The binder covered a largely helical surface of a DUF7344 domain-containing protein from Halopelagius, where leucine, isoleucine and tryptophan side chains lay among glutamates, beside a loop bearing arginine and histidines. The binder was a 120-residue nanobody, numbered here sequentially along its chain. All structures and binding effects below were computed, and only experiment could confirm them.

Target sequence: MAVTENRTLPSEDLDEQLALLANDQRRAIVEILAEENRSHHVHLLAGWTAAEERGVPLDALPEQAVERMEVKLHHHHLPKLDEAGIVEYDAEENRAAPGPEMATARRLIESVRSARMN

Starting nanobody: DVQLVESGGGLVQPGGSLRLSCAASGDDVIFLALGWYRQAPGKQRELVATIVILGGINYADSVKGRFTISRDNAKNTVYLQMNSLRPEDTAVYYCNAIVLTLSLKVVNYWGQGTLVTVSS

Modelled complex:
Amino acid sequence: MAVTENRTLPSEDLDEQLALLANDQRRAIVEILAEENRSHHVHLLAGWTAAEERGVPLDALPEQAVERMEVKLHHHHLPKLDEAGIVEYDAEENRAAPGPEMATARRLIESVRSARMN
Amino acid sequence: DVQLVESGGGLVQPGGSLRLSCAASGDDVIFLALGWYRQAPGKQRELVATIVILGGINYADSVKGRFTISRDNAKNTVYLQMNSLRPEDTAVYYCNAIVLTLSLKVVNYWGQGTLVTVSS
Repeated sequence: MAVTENRTLPSEDLDEQLALLANDQRRAIVEILAEENRSHHVHLLAGWTAAEERGVPLDALPEQAVERMEVKLHHHHLPKLDEAGIVEYDAEENRAAPGPEMATARRLIESVRSARMN
Repeated sequence: DVQLVESGGGLVQPGGSLRLSCAASGDDVIFLALGWYRQAPGKQRELVATIVILGGINYADSVKGRFTISRDNAKNTVYLQMNSLRPEDTAVYYCNAIVLTLSLKVVNYWGQGTLVTVSS
């Protein structure tokens, strides 16, 4: 990974990132991966995201809610985030990690959070 | 599995400072909270400070303004900067982690403890 690479995203790519991050479930995925900056098993991410979505403790989470979220992560959210470079999705190992564009995504989420706090 | 390794304890004079470190490791877990507890001789273990994932920081009233908890996510290490130490801060300090495991269970882990002695 070119950790020293510093480039400005094209305007169209920034618009795409904003659209991706408007989804509550994708925001939750990005936030947890940015905070826990390492590779995580998709099952863990699904559990976290489903609990956040429902506003319930993790141990009160119905198994069906996790299963539905896992399907969405595999078929929808993680492929989209991977394509945008925000995460690196390894479907064979069932894992996701922060990608090269994670820093930009985190900044966008933080800007929205700061605006809402003011 | 999850391991917590503490360091930084020692003997210090009143008014002095120490920085505790706790290196957290574990595969296939999410660290939901990391924190510090302490136990003085003859007393119950008590909360000192916690940092919650994507959430706030909490301090015991007795340490507010003197202690600072922080986390280096790249190293998955939590620190407790202890300033203006007093004799009543003498205790064994334990790192604590609350984790989400791959089986979607919430589990507590504890470090071995590191002794902090504040004495003239």

In the starting model, the binder's CDR1 lay against target I32 and L44 and the intervening loop, with binder D28 forming a salt bridge to target R95. CDR2 met the target helix carrying E31 and E35, together with W48, while CDR3 leucines covered the area around target H43, L44 and L58. This design served as the first running best.

The first candidate combined I30->E in CDR1 with L54->F in CDR2 and was predicted to be very harmful. Binder I30 had rested on target I32 and L44, and binder L54 on target E31, E35 and W48. No reliable binding mode emerged, although a carboxylate would plausibly suit the nonpolar site at position 30 poorly.

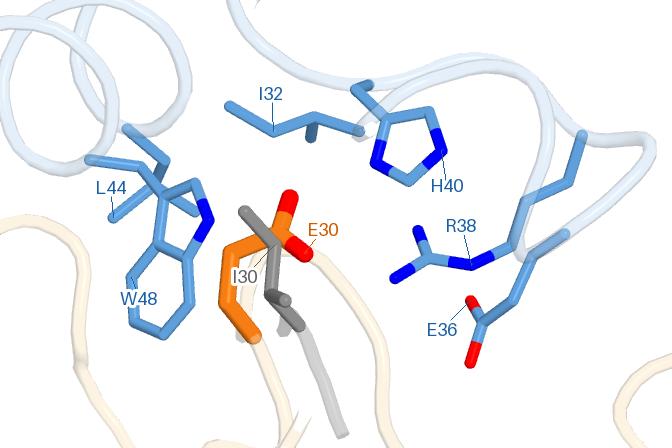
I30->E near target I32, L44 and W48, with the old side chain in gray, the new one in orange and target residues in blue. Dashes in these pictures mark polar contacts in a single prediction; some don't hold up in repeat predictions, and the text doesn't count them.

Pairing L32->F in CDR1 with L102->S in CDR3 was also predicted to be strongly harmful. The leucines had touched target W48 and L58, and target H41, H43 and L44, respectively. The complex could not be modelled with confidence, leaving added bulk and lost hydrophobic surface as equally possible causes.

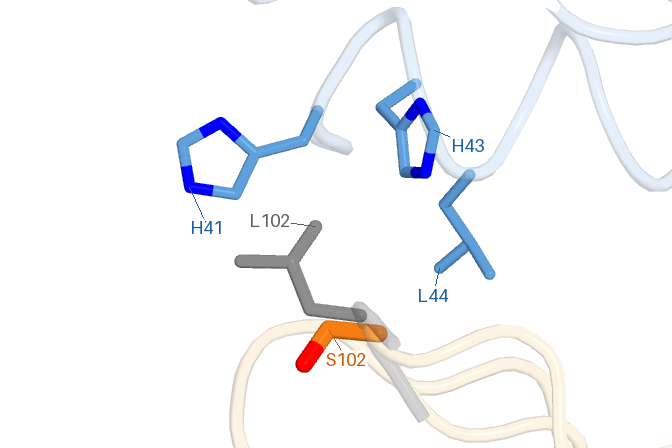
L102->S beside target H41, H43 and L44.

The next candidate carried F31->M, L54->F and T101->S, one in each CDR, and was predicted to be helpful. Binder F54 kept the leucine's partners, reached target I32 and made a backbone hydrogen bond to target E35, suggesting that the ring filled this site more fully. Binder M31 retained the backbone hydrogen bond to target E36 but gave up the phenylalanine's packing, and position 101 still only grazed target L44. All three substitutions entered the running best. Their result also made I30->E the likelier liability in the first candidate.

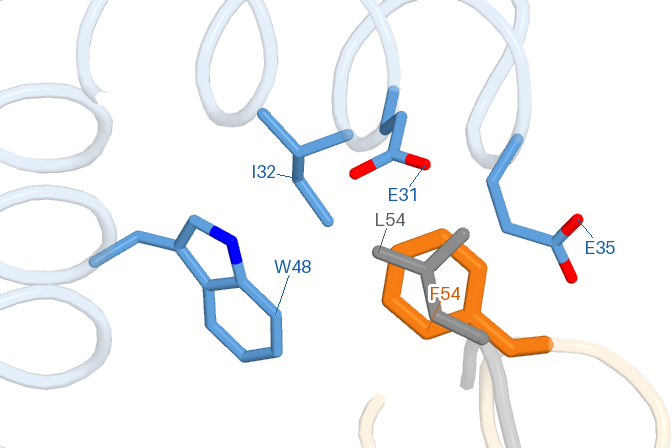
L54->F among target E31, I32, E35 and W48.

Together, I53->F and F54->Y in CDR2 and S101->T in CDR3 were predicted to be severely harmful. Binder F53 added a contact with target E35, but Y54 lost target I32 and E35, including the hydrogen bond, while position 101 remained peripheral. Binder I30 also left target I32. Two adjacent rings, one bearing a hydroxyl, may have crowded the site.

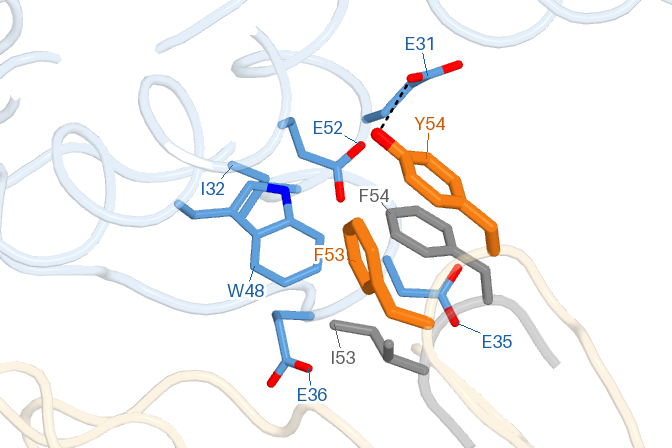
F54->Y and I53->F near target E31, I32, E35 and W48.

The CDR3 substitutions L102->Q and L104->S were predicted to be harmful. Binder Q102 exchanged the leucine's packing for a backbone hydrogen bond to target H43, and S104 made only glancing contacts where leucine had covered target H43, L44, G47 and V66. The nanobody shifted, and its I53 lost target I32 and W48. Polar side chains apparently anchored this loop less well.

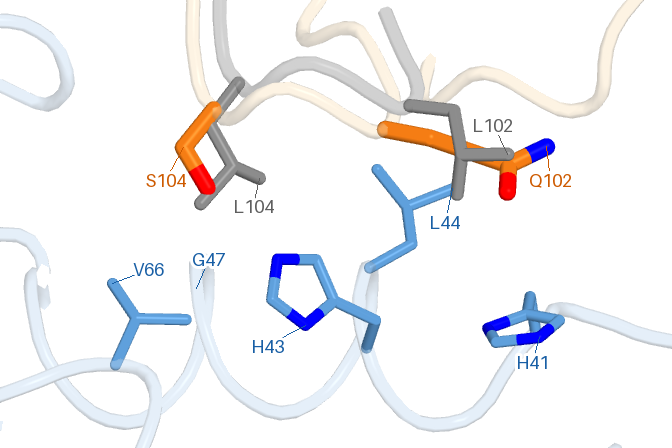
L104->S and L102->Q near target H41, H43, L44, G47 and V66.

A candidate with F54->I and L102->V was predicted to be highly harmful. Binder I54 held only target W48, and V102 scarcely reached target H43 and L44. Both replacements were hydrophobic but smaller and beta-branched, which suggested that reach and shape mattered as well as nonpolar character.

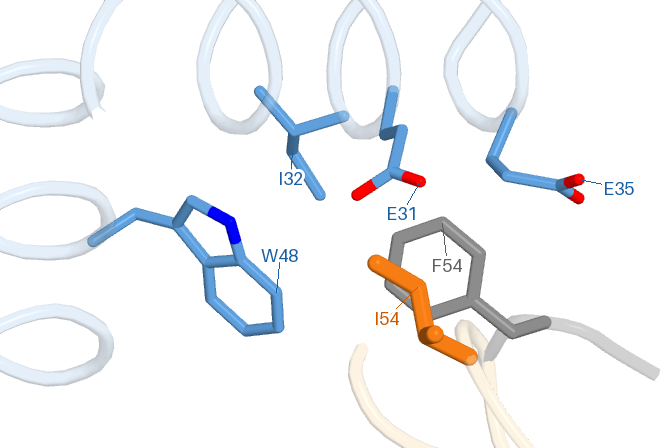
F54->I among target E31, I32, E35 and W48.

For I53->L, F54->I and L100->N, the predicted effect was again very harmful. These substitutions altered both CDR2 residues lying on target W48 and placed a polar amide where a CDR3 leucine had met target L44 and L58. Without a dependable model of the complex, their contributions could not be separated.

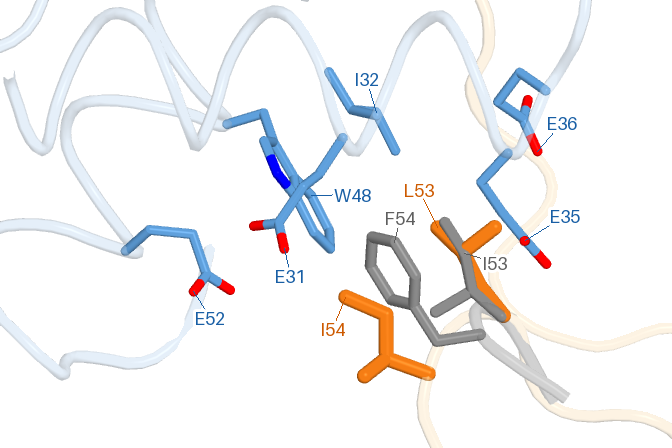
F54->I and I53->L, overlaid on the earlier design's pose, near target I32, E35 and W48.

Introducing L104->P and V106->L into CDR3 was predicted to be strongly harmful, and the nanobody's placement became uncertain. Binder V106 had made no lasting contact in the running best, whereas L104 had sat against target H43, L44, G47 and V66. Proline, which restricts the backbone, was therefore the more plausible cause.

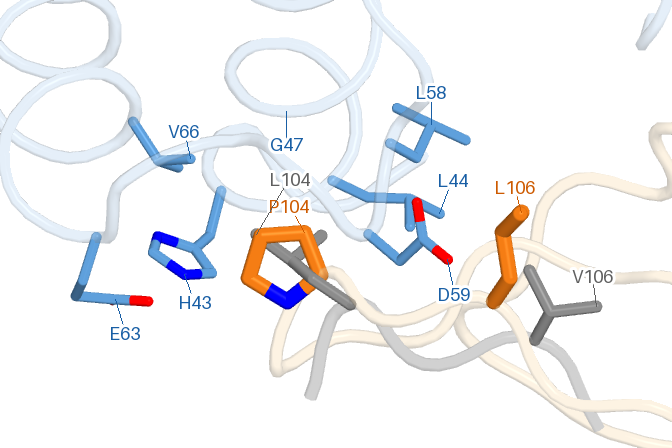
L104->P and V106->L near target H43, L44, L58 and V66.

L32->K in CDR1 with I53->Y in CDR2 gave a candidate in which the change was predicted to be severely harmful. Binder L32 had brushed target W48, and binder I53 had lain against target I32 and W48. No trustworthy arrangement was found, but a charge and a bulky phenol might each have been awkward beside this hydrophobic patch.

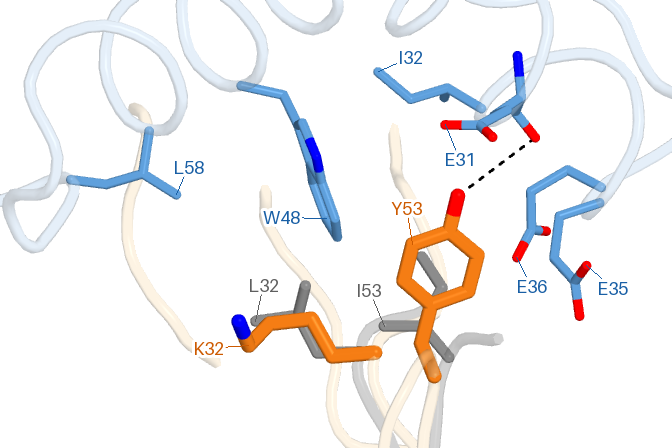
I53->Y and L32->K near target I32, W48 and L58.

The reversions M31->F and F54->L were predicted to be harmful. Binder F31 regained packing on target R38 but lacked the hydrogen bond to target E36, and L54 lost target I32 and the hydrogen bond to target E35. Because S101 remained, the earlier gain probably arose at position 31, position 54 or both.

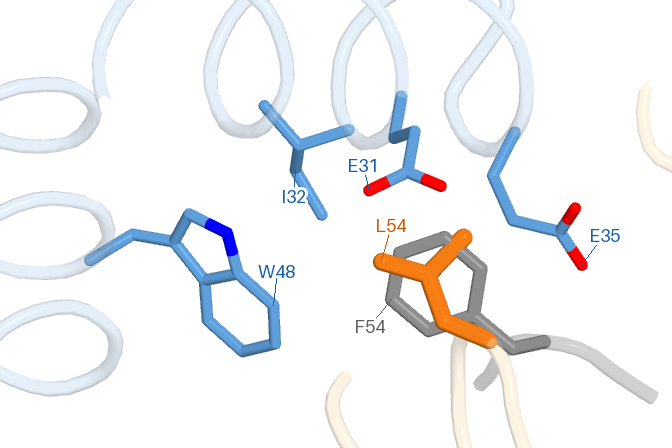
F54->L among target E31, I32, E35 and W48.

With L100->Y and L104->Y in CDR3, the change was predicted to be helpful. Binder Y100 kept target L44 and L58 and extended to G47. Binder Y104 left target L44 and G47, but stayed on H43 and V66, reached E63 and hydrogen-bonded to H43. In CDR1, binder D28 gained hydrogen bonds to target H40 and the backbone of H41. Tyrosine, with a broad ring and a polar tip, seemed suited to this mixed surface, and both substitutions were carried into the running best.

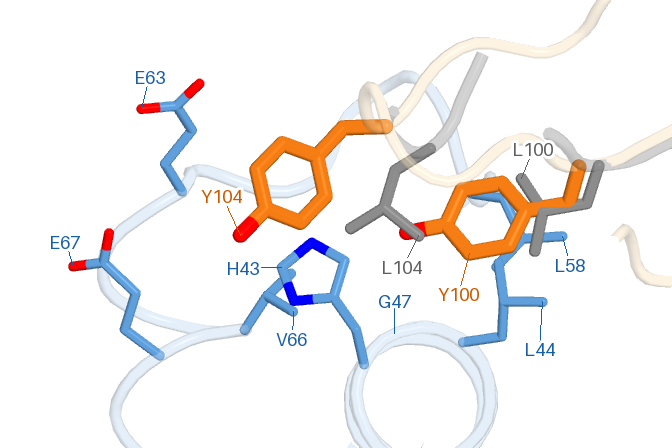
L104->Y and L100->Y near target H43, L44, G47, L58, E63 and V66.

The combination of F54->L, L102->D and Y104->G was predicted to be highly harmful. Binder L54 retained only target E35 and W48, D102 made marginal contact with target H43 and L44, and G104 lost the tyrosine's packing and hydrogen bond. The thinning of both CDR2 and CDR3 contacts probably accounted for the decline.

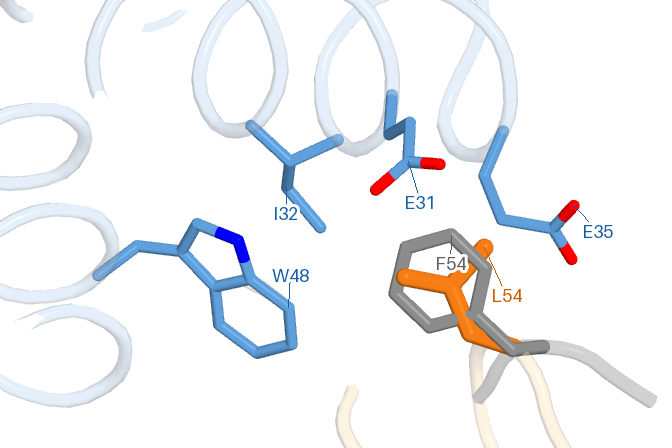
F54->L beside target E31, I32, E35 and W48.

A strongly harmful effect was predicted for F54->N with V106->R. Binder N54 merely skimmed target W48, while R106 touched target D59 as valine had, without forming a salt bridge. Binder D28 lost target H40 and H41. New contacts elsewhere, including a salt bridge from framework R71 to target E35, apparently did not compensate.

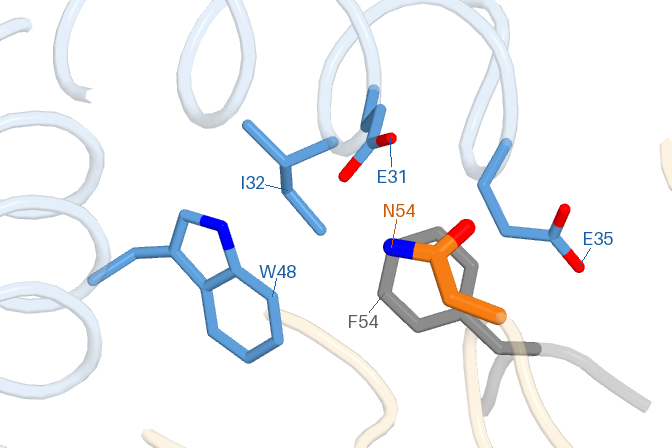
F54->N among target E31, I32, E35 and W48.

Combining F54->N with Y100->V was likewise predicted to be very harmful. Binder N54 had no persistent partner, V100 kept target L58 but lost L44 and G47, and binder D28 again left the target histidines. Both side chains were probably too short to cover the surfaces the rings had occupied.

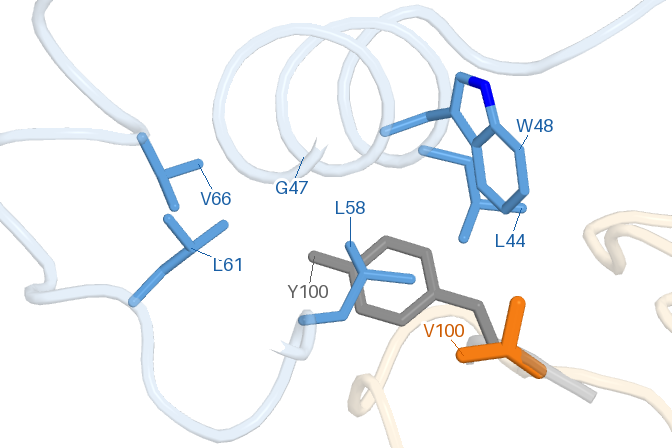
Y100->V near target L44, G47 and L58.

D28->N in CDR1, with Y100->W and Y104->S in CDR3, was predicted to be severely harmful. The substitutions removed the charge that had paired with target R95, enlarged the ring over target L44 and deleted the one beside target H43. The modelled complex was too uncertain to show which mattered most.

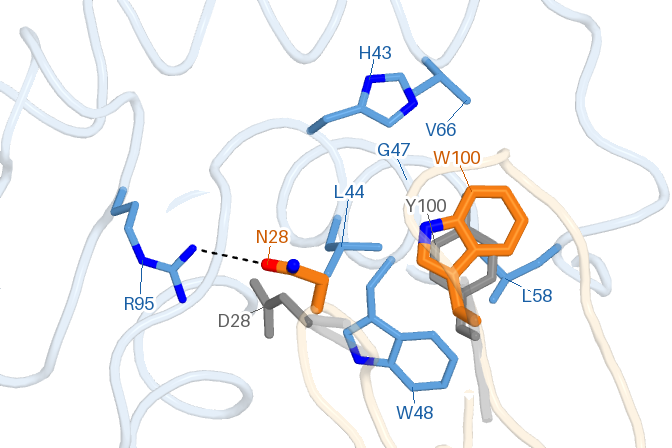
Y100->W and D28->N near target H43, L44, L58 and R95.

For D28->Y and V29->T in CDR1 with S101->A in CDR3, the prediction was very harmful, with no well-defined binding mode. Binder V29 had bonded to target R38 through the backbone, and S101 had hardly touched the target. Loss of the aspartate's salt bridge and hydrogen bonds was thus the most plausible explanation, although it was not tested alone.

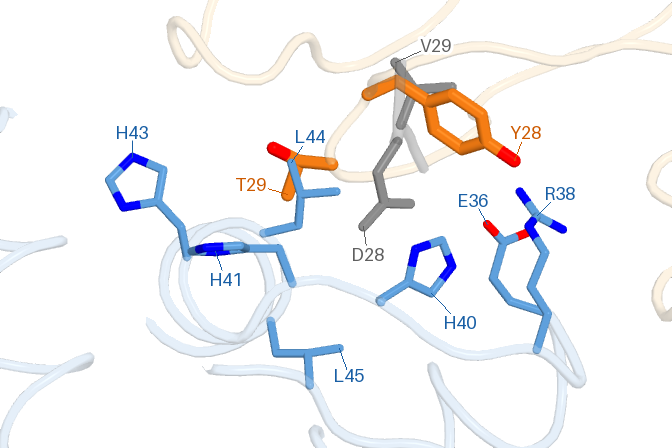
D28->Y and V29->T, overlaid on the earlier design's pose, near target R38, H40 and H41.

The best design overall carried F31->M, L54->F, L100->Y, T101->S and L104->Y. Its interface was modelled with confidence, and it was predicted to bind far better than the starting nanobody.

Final nanobody: DVQLVESGGGLVQPGGSLRLSCAASGDDVIMLALGWYRQAPGKQRELVATIVIFGGINYADSVKGRFTISRDNAKNTVYLQMNSLRPEDTAVYYCNAIVYSLSYKVVNYWGQGTLVTVSS

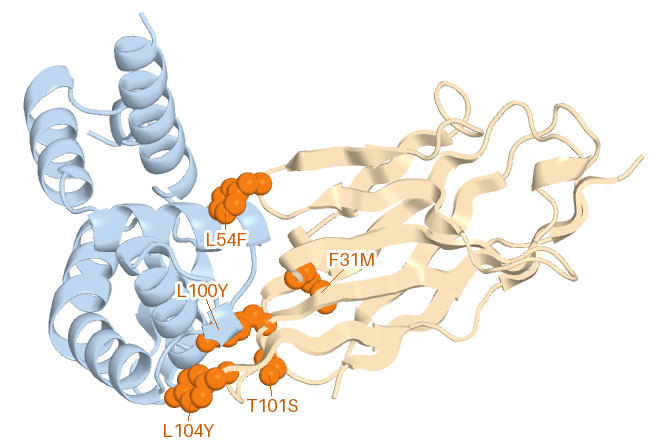
The whole final complex, with the target in pale blue, the binder in pale orange and side chains that differ from the start as orange spheres.

Although substitutions were always tested in groups, the predictions favored a consistent pattern. In CDR2, they preferred phenylalanine at binder position 54, spanning target E31, I32, E35 and W48, with isoleucine beside it at 53. In CDR3, they favored tyrosines at 100 and 104 and leucine at 102, covering the target from H41, H43 and L44 to L58 and V66. In CDR1, they supported aliphatic side chains at 30 and 32, methionine at 31 in company with F54, and aspartate at 28 facing target H40 and R95. The changes to avoid were small or charged replacements at the packing positions, larger rings at 32 and 53, proline at 104 and loss of the negative charge at 28.